Mutations in a minibinder against a FeoA-like domain

Target, a ferrous iron transporter FeoA-like domain-containing protein from Desulfobacterales: MNTKALTQLASGTNSRIVRIRGGHHFLSRVTSIGFTIGTPVLVLQNYRRLPLLVYLRDTQVAIDRREAEKIYVDET

Starting binder, 77 residues: MSIAEYLLALLREVAPVAAQRGLPPRVIISRELFRRFLSERWIRRRARFYRDGDRLVFEFDGQRVTIIVSRLSRRRR

Folding the sequences together gives this model.
């Protein structure tokens, strides 16, 4: 078991969401986009200090690093 | 590079990635990131935006990408 923040995954890494940290407004926002516990997430692009492009639920999502830092995943 | 430049580069990749998976070229962006993207005059001058139903379509350099802006900030509307 090697739980990491989403921002720590290299481009091309498959993962699954195991925890999301944050206040109620943040949780509502990211959950409505599809970031929920157990959801598979593929990191498409991850450049240092810039938003991530990820793939989940048959769609691409551009997510700010500050938000992605609060999403914890296990590599699969 | 600026956030707007990076987001533009990101948007250019949406169509090729979607094509590899047999999916429409579609991306979800937070309201905050989208607002910063549109704040740049050179972006607004170089790209077209138009509505297609409930969605905003972005056309740039011959590419068409459907942008879905996060609706979490409903009380701002």
């Amino acid at each position: 078991m090697n739980t990491k923040a989403l921002t720590q995954l290299a481009s091309g890494t498959n993962s699954r969401i195991v925890r999301i940290r944050g206040g109620h407004h943040f949780l509502s926002r990211v959950t409505s986009i599809g970031f929920t516990i157990g959801t598979p997430v593929l990191v498409l692009q991850n450049y240092r200090r810039l938003p991530l492009l990820v793939y989940l639920r048959d769609t691409q999502v551009a997510i700010d690093r500050r938000e992605a830092e609060k999403i914890y995943v296990d590599e699969t | 590079m600026s956030i707007a430049e990076y987001l533009l580069a990101l948007l250019r990749e949406v169509a090729p990635v979607a094509a590899q998976r047999g999916l429409p070229p579609r991306v979800i962006i937070s309201r905050e990131l989208f607002r910063r993207f549109l704040s740049e005059r050179w972006i607004r001058r170089r790209a077209r935006f138009y509505r297609d139903g409930d969605r905003l379509v972005f056309e740039f350099d011959g590419q068409r990408v459907t942008i879905i802006v996060s609706r979490l900030s409903r009380r701002r509307r």

The site combines target strands, including the stretch from Thr59 to Ile63, with a loop carrying Tyr47, Leu50 and Pro51 and a helix carrying Arg29, Ser32 and Ile33. The binder lays its first helix across target Pro51, Leu53 and Gln60, pairs its first strand with the target's backbone, and reaches the target helix with residues near its C-terminus.

Nothing here is measured: all structures and outcomes come from computation. Each step mutates the incumbent, the best binder so far, and is compared with it.

Step 1. p.Leu7Ile + p.Ser30Leu is predicted to weaken binding greatly. Binder Leu7, in the first helix, only grazes target Pro51, and binder Ser30, on the first strand, only grazes target Ala62. The variant cannot be placed reliably on the target, so it offers no new contacts to explain the loss. The starting design remains the incumbent.

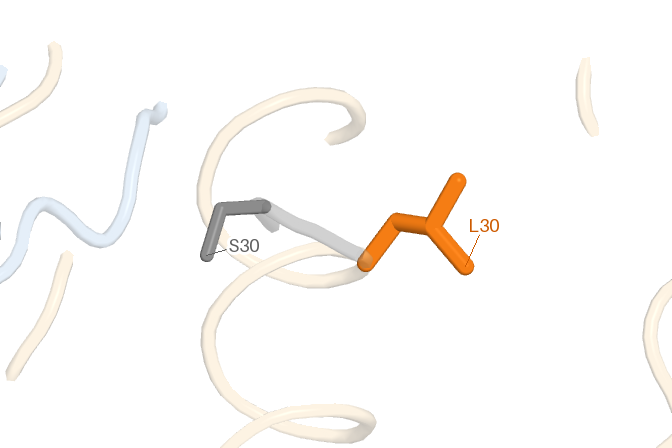
p.Ser30Leu laid onto the earlier pose, with the old side chain gray and the new one orange; target residues, blue in the close-ups, are too distant to appear here. In every panel, a dashed line is a polar contact in that particular model; the text counts only contacts that most of the models share.

Step 2. The prediction for p.Tyr6Phe + p.Glu13Ala is harmless, and the incumbent stays. Binder Tyr6 rests against target Tyr47, Leu50 and Pro51 and hydrogen-bonds to the Pro51 backbone. Phenylalanine lacks the hydroxyl and keeps only Leu50, so that bond appears dispensable. Binder position 13, further along the helix, is marginal as either glutamate or alanine.

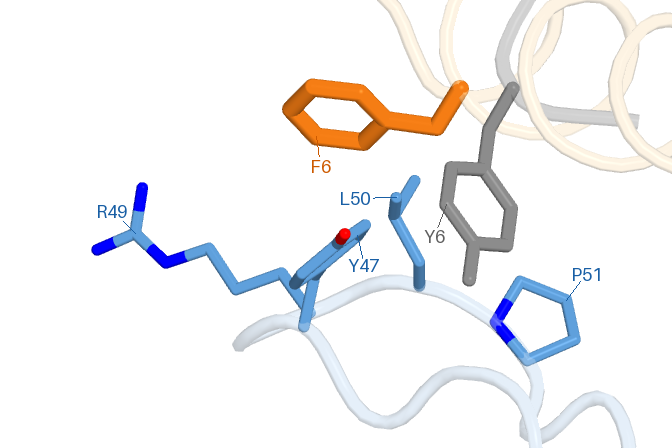
p.Tyr6Phe with target Tyr47, Arg49, Leu50 and Pro51.

Step 3. p.Ala18Asn + p.Arg21Val is predicted to be harmful and is dropped. Late in the first helix, binder Ala18 brushes target Gln60 and binder Arg21 lies against target Tyr55. The variant has no dependable pose. Both replacements are poorer helix formers, a possible cause, but their effects cannot be separated.

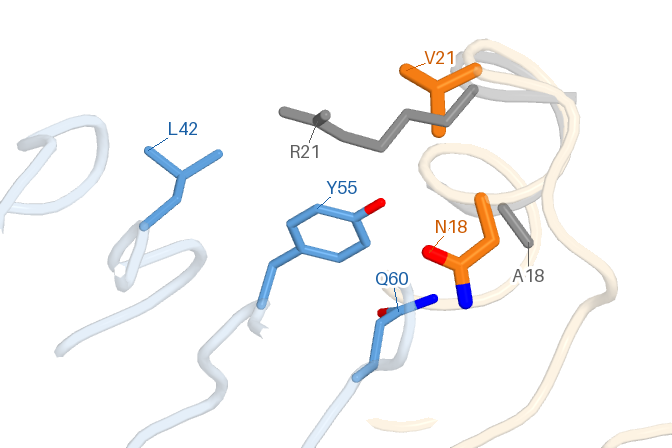
p.Arg21Val and p.Ala18Asn laid onto the earlier pose, with target Leu42, Tyr55 and Gln60.

Step 4. With p.Val17Leu + p.Ser70Lys, predicted binding holds about level, and neither is adopted. Binder Val17 sits against target Gln60, whereas the longer leucine only skims Gln60 and Leu53. On the binder's fourth strand, lysine loses the contact of Ser70 with target Ile33, and nearby Leu72 leaves target Ser28. These contacts seem to contribute little as they stand.

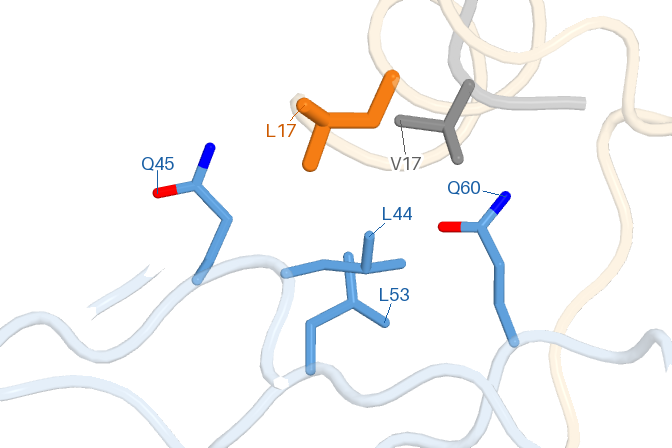
p.Val17Leu with target Leu44, Gln45, Leu53 and Gln60.

Step 5. p.Val14Thr + p.Leu72Gln is predicted to be harmless, leaving the incumbent in place. Threonine resembles valine in shape and preserves both the packing and the backbone hydrogen bond from binder position 14 to target Gln60. In the binder's tail, glutamine gives up the hold of Leu72 on target Ser28, Arg29 and Ser32. A new hydrogen bond from binder Glu13 to target Gln45 may offset that.

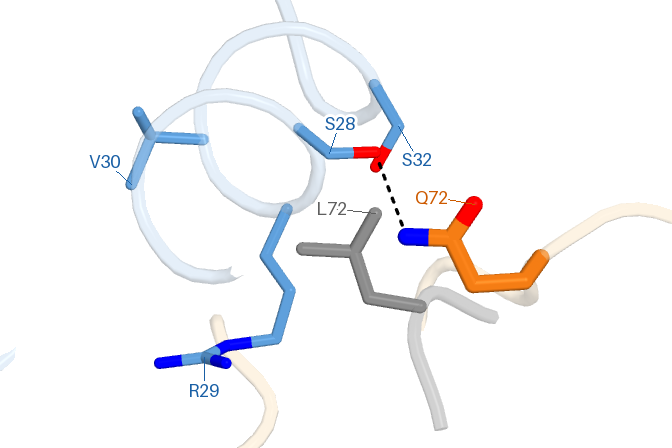
p.Leu72Gln with target Ser28, Arg29, Val30 and Ser32.

Step 6. No real change in binding is predicted for p.Leu7Ile + p.Arg21His, which is not kept. Binder Ile7 loses the faint touch on target Pro51, His21 loses target Tyr55, and Leu72 slips off target Ser28 and Arg29. Since Ile7 is tolerated here, p.Ser30Leu becomes the likelier cause of the loss in step 1.

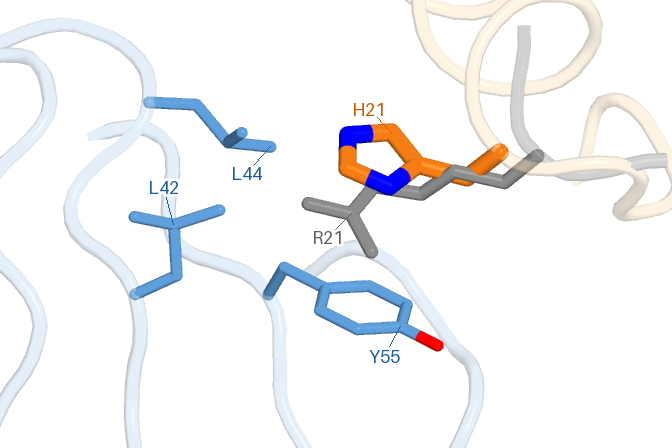
p.Arg21His with target Leu42, Leu44 and Tyr55.

Step 7. p.Leu7Ala + p.Leu23Phe is predicted to be harmless and does not displace the incumbent. Binder Ala7 has no lasting target contact. In the loop after the first helix, Phe23 keeps the contact of Leu23 with target Tyr55 and trades Asp58 for Gln60. Binder Arg21 leaves Tyr55, and Leu72 leaves target Ser28. The ring seems to rearrange this edge without improving it.

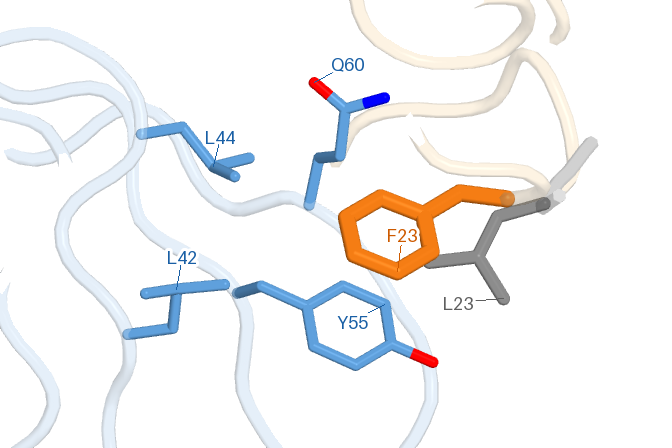
p.Leu23Phe with target Leu42, Leu44, Tyr55 and Gln60, the old binder laid onto the new pose.

Step 8. The pair p.Tyr6Met + p.Arg21Ile is expected to leave binding much the same, so the incumbent stands. Binder Met6 lies against target Arg49 and Leu50 without tyrosine's hydrogen bond, while Leu10 picks up target Pro51. Binder Ile21 still meets target Tyr55, suggesting that this contact needs no charge. Tolerance of a beta-branched residue here also shifts suspicion in step 3 toward Asn18.

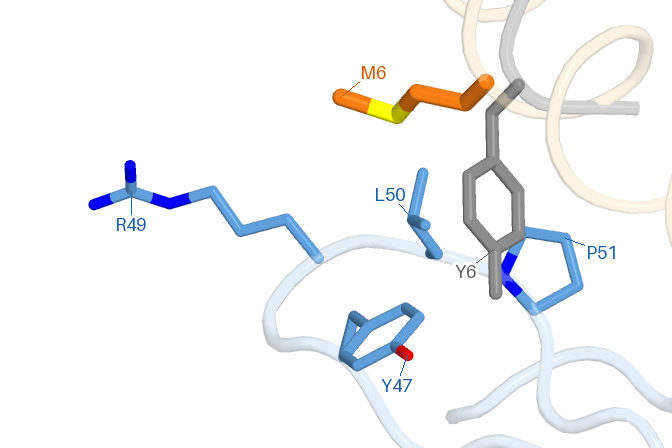
p.Tyr6Met with target Tyr47, Arg49, Leu50 and Pro51.

Step 9. p.Tyr6Lys + p.Ala18Asp is predicted to be very harmful and is discarded. No trustworthy pose remains. Lysine brings charge to where binder Tyr6 meets target Leu50 and Pro51, and aspartate puts a charged, poor helix former where Ala18 approaches target Gln60. Either could be responsible, though both polar replacements of Ala18 accompany a loss.

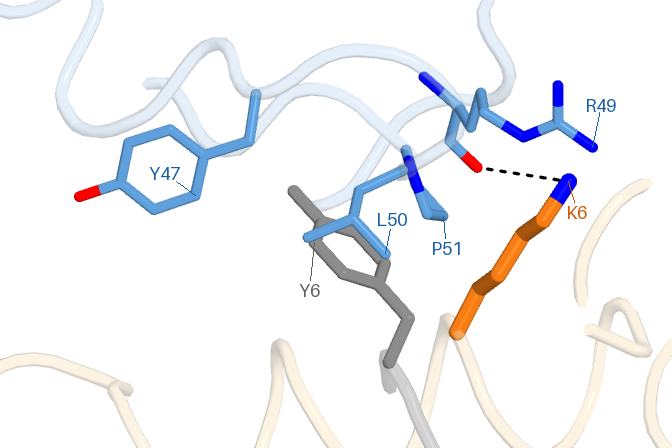
p.Tyr6Lys with target Tyr47, Arg49, Leu50 and Pro51.

Step 10. A large predicted weakening of binding follows p.Leu33Arg + p.Arg75Trp, and both are dropped. Binder Leu33, in the second helix, nestles among target Pro51, Ala62, Ile63 and Asp64, while Arg75 in the tail has no regular partner. The variant's placement is uncertain. A long, charged side chain on this largely nonpolar patch is the more plausible cause, although it is not tested alone.

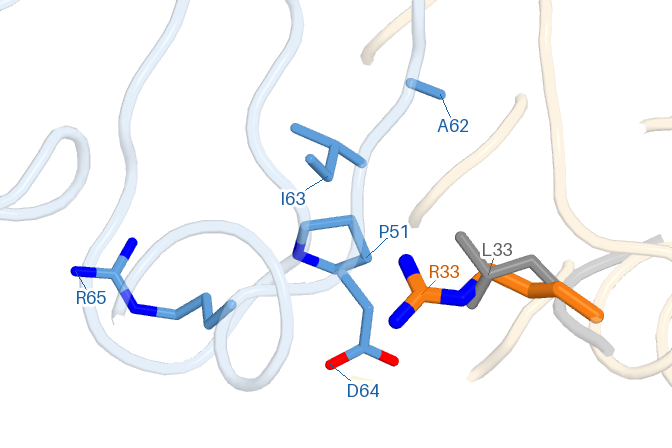
p.Leu33Arg laid onto the earlier pose, with target Pro51, Ala62, Ile63, Asp64 and Arg65.

Step 11. p.Ser70Phe + p.Leu72Phe is predicted to strengthen binding and becomes the incumbent. Binder Ser70 meets only target Ile33, whereas Phe70 covers both Ile33 and Arg29. Binder position 72 moves from target Ser28, Arg29 and Ser32 to Glu67. The rings probably bury more of this helical surface, including the nonpolar stems of its charged residues, but the credit belongs to the pair.

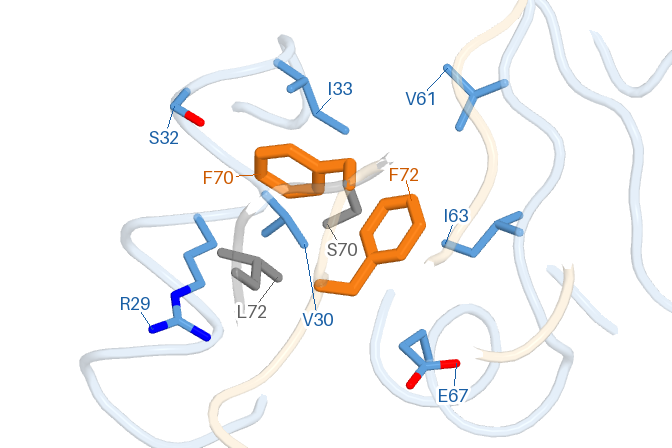
p.Leu72Phe and p.Ser70Phe with target Arg29, Val30, Ser32, Ile33, Val61, Ile63 and Glu67, the old binder laid onto the new pose.

Step 12. p.Ile3Ala + p.Phe70Ser is predicted to be harmful, so Ile3 and Phe70 stay. At the start of the binder's first helix, alanine no longer reaches target Pro51. Binder Ser70 keeps target Ile33 and hydrogen-bonds to Ser32, but uncovers Arg29. Elsewhere, binder Glu13 gains target Gln45, while Leu23 and Leu33 lose target Asp58 and Asp64 respectively. The new polar contacts apparently fail to replace the lost packing, whichever mutation matters more.

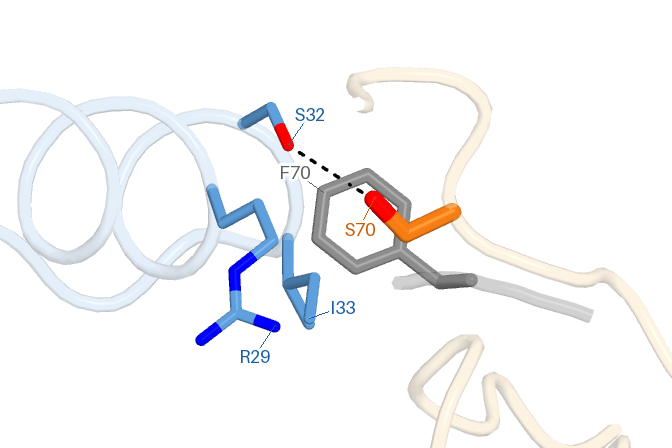
p.Phe70Ser with target Arg29, Ser32 and Ile33.

Step 13. For p.Leu33Phe + p.Arg75Pro the predicted effect is neutral, and neither is carried forward. Binder Phe33 keeps target Pro51, exchanging Ile63 and Asp64 for Ala62, and Pro75 stays clear of the target, as arginine does. Hydrogen bonds appear from binder Ser30 to target Asp64 and from the binder Arg71 backbone to target Arg29. Set beside step 10, this suggests that position 33 accepts bulk if it is hydrophobic.

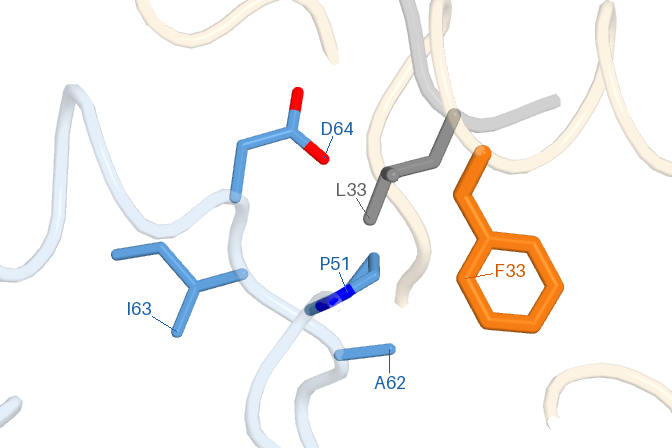
p.Leu33Phe with target Pro51, Ala62, Ile63 and Asp64.

Step 14. p.Arg21His + p.Arg74Glu is predicted to weaken binding and is set aside. Binder His21 retains target Tyr55, and Glu74 in the tail gains a contact with target His25, so the contacts do not explain the decline. His21 is tolerated in step 6, on the earlier incumbent, which points tentatively to the charge reversal at 74.

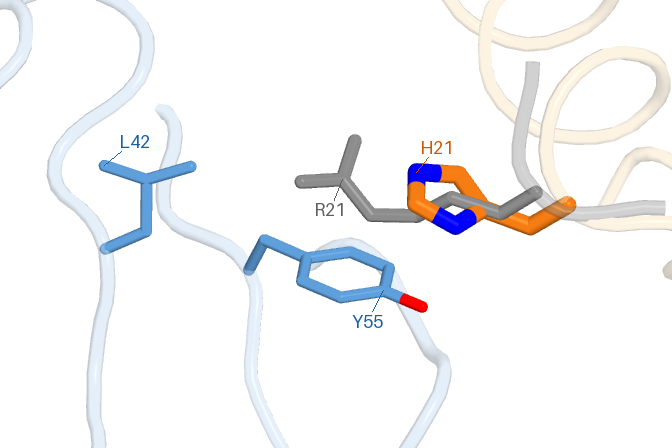
p.Arg21His with target Leu42 and Tyr55.

Step 15. p.Leu10Ala + p.Ile28Leu is predicted to be severely harmful, and the incumbent stands. Binder Leu10 reaches from the first helix to target Leu53 and Ala62. Binder Ile28 lies against target Ile33, Thr59 and Val61, and its backbone pairs with Gln60 and Ala62. The variant has no reliable pose. Alanine removes central hydrophobic bulk and leucine removes the beta branching that suits a strand, so either could unsettle the interface.

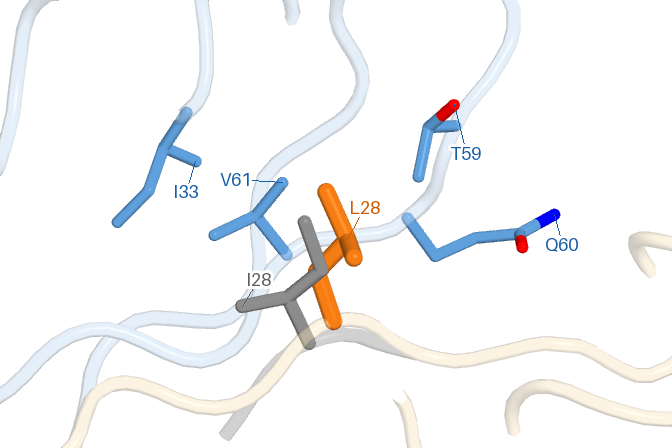
p.Ile28Leu with target Ile33, Thr59, Gln60 and Val61.

Step 16. p.Glu13Lys + p.Leu23Thr is predicted to strengthen binding greatly and takes over as the incumbent. Where binder Glu13 only brushes target Gln45 and Gln60, Lys13 lies along Gln45 and hydrogen-bonds to it. Binder Tyr6 also gains a hydrogen bond to Gln45, Leu10 closes against it, and the Arg71 backbone bonds to target Arg29. The smaller binder Thr23 keeps target Asp58 but releases Tyr55. The cluster around Gln45 is a plausible source of the gain, though neither mutation is isolated.

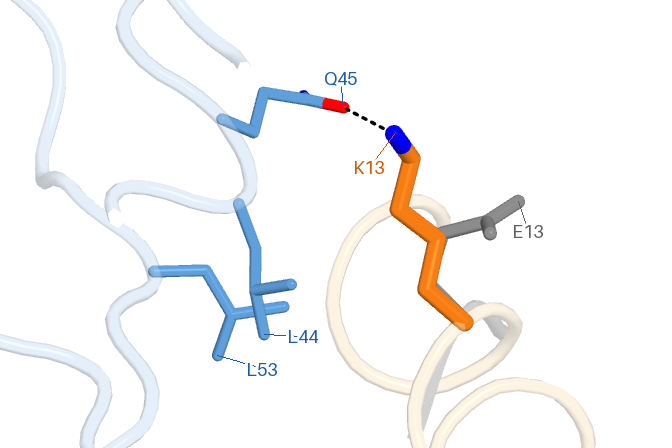
p.Glu13Lys with target Leu44, Gln45 and Leu53.

Step 17. The prediction for p.Arg21Lys + p.Arg71Asp is harmless, and the incumbent is retained. Binder Lys21 rests on target Tyr55 as arginine does. Binder position 71 hydrogen-bonds to target Arg29 through its backbone, which probably explains why the bond survives a reversal of side-chain charge.

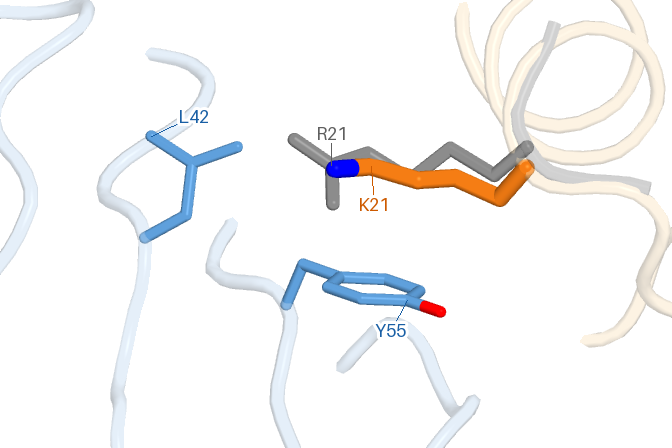
p.Arg21Lys with target Leu42 and Tyr55.

Step 18. p.Tyr6Glu + p.Arg75Pro is predicted to be harmful and is not adopted. Binder Glu6 keeps only target Leu50, losing Tyr47 and the hydrogen bonds to Gln45 and Pro51. Binder Ile3, Leu10 and Arg26 lose target Pro51, Gln45 and Thr59 respectively, although Ser30 gains a bond to target Asp64. Pro75 makes no lasting contact and is tolerated in step 13, so Glu6 is the likelier cause.

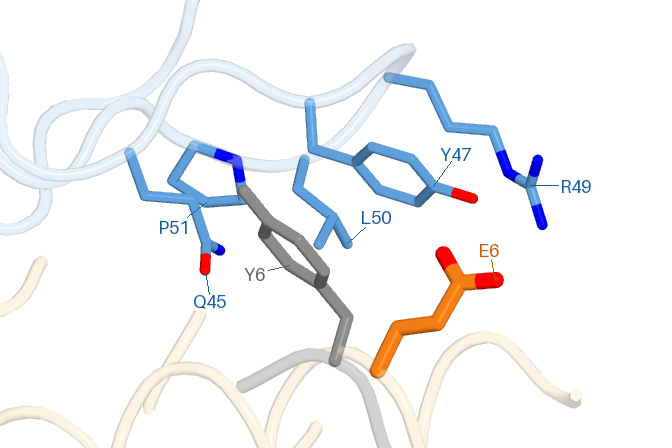
p.Tyr6Glu with target Gln45, Tyr47, Arg49, Leu50 and Pro51.

The best design is the incumbent from step 16, carrying p.Glu13Lys + p.Leu23Thr + p.Ser70Phe + p.Leu72Phe. It is predicted to bind far better than the start, with a confidently modelled interface.

Final binder: MSIAEYLLALLRKVAPVAAQRGTPPRVIISRELFRRFLSERWIRRRARFYRDGDRLVFEFDGQRVTIIVFRFSRRRR

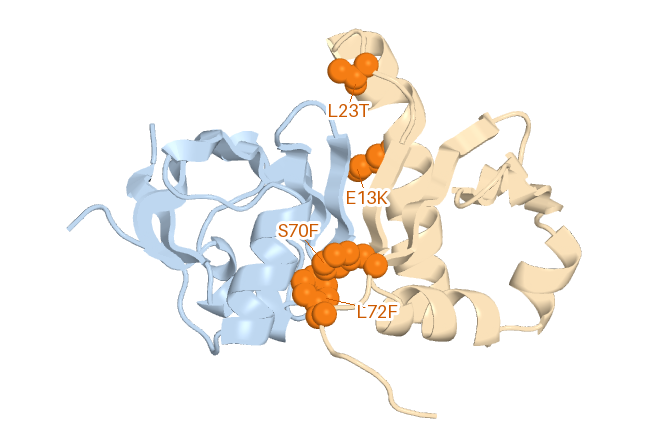
The final complex, with the target pale blue, the binder pale orange and side chains that differ from the start as orange spheres.

The predictions favor a binder that pairs its strand with target Gln60 and Ala62 and surrounds that pairing with hydrophobic side chains: Ile28 against target Ile33 and Val61, Leu10 against target Leu53, and leucine or phenylalanine at 33 against target Pro51. Binder position 6 suits a large, uncharged residue, with tyrosine joining Lys13 at target Gln45, alongside threonine at 23. Aromatic rings at binder 70 and 72 are favored together, the first covering target Arg29 and Ile33 and the second ultimately meeting Val30, Ile63 and Glu67. Binder positions 7, 21 and 71 appear permissive.

With the caution that every mutation comes paired with another, the predictions argue against charge at binder 6 or 33, polar replacements for Ala18, leucine at 30, glutamate at 74, shrinking Ile3 and Phe70 together, and combining a smaller residue at 10 with a reshaped one at 28.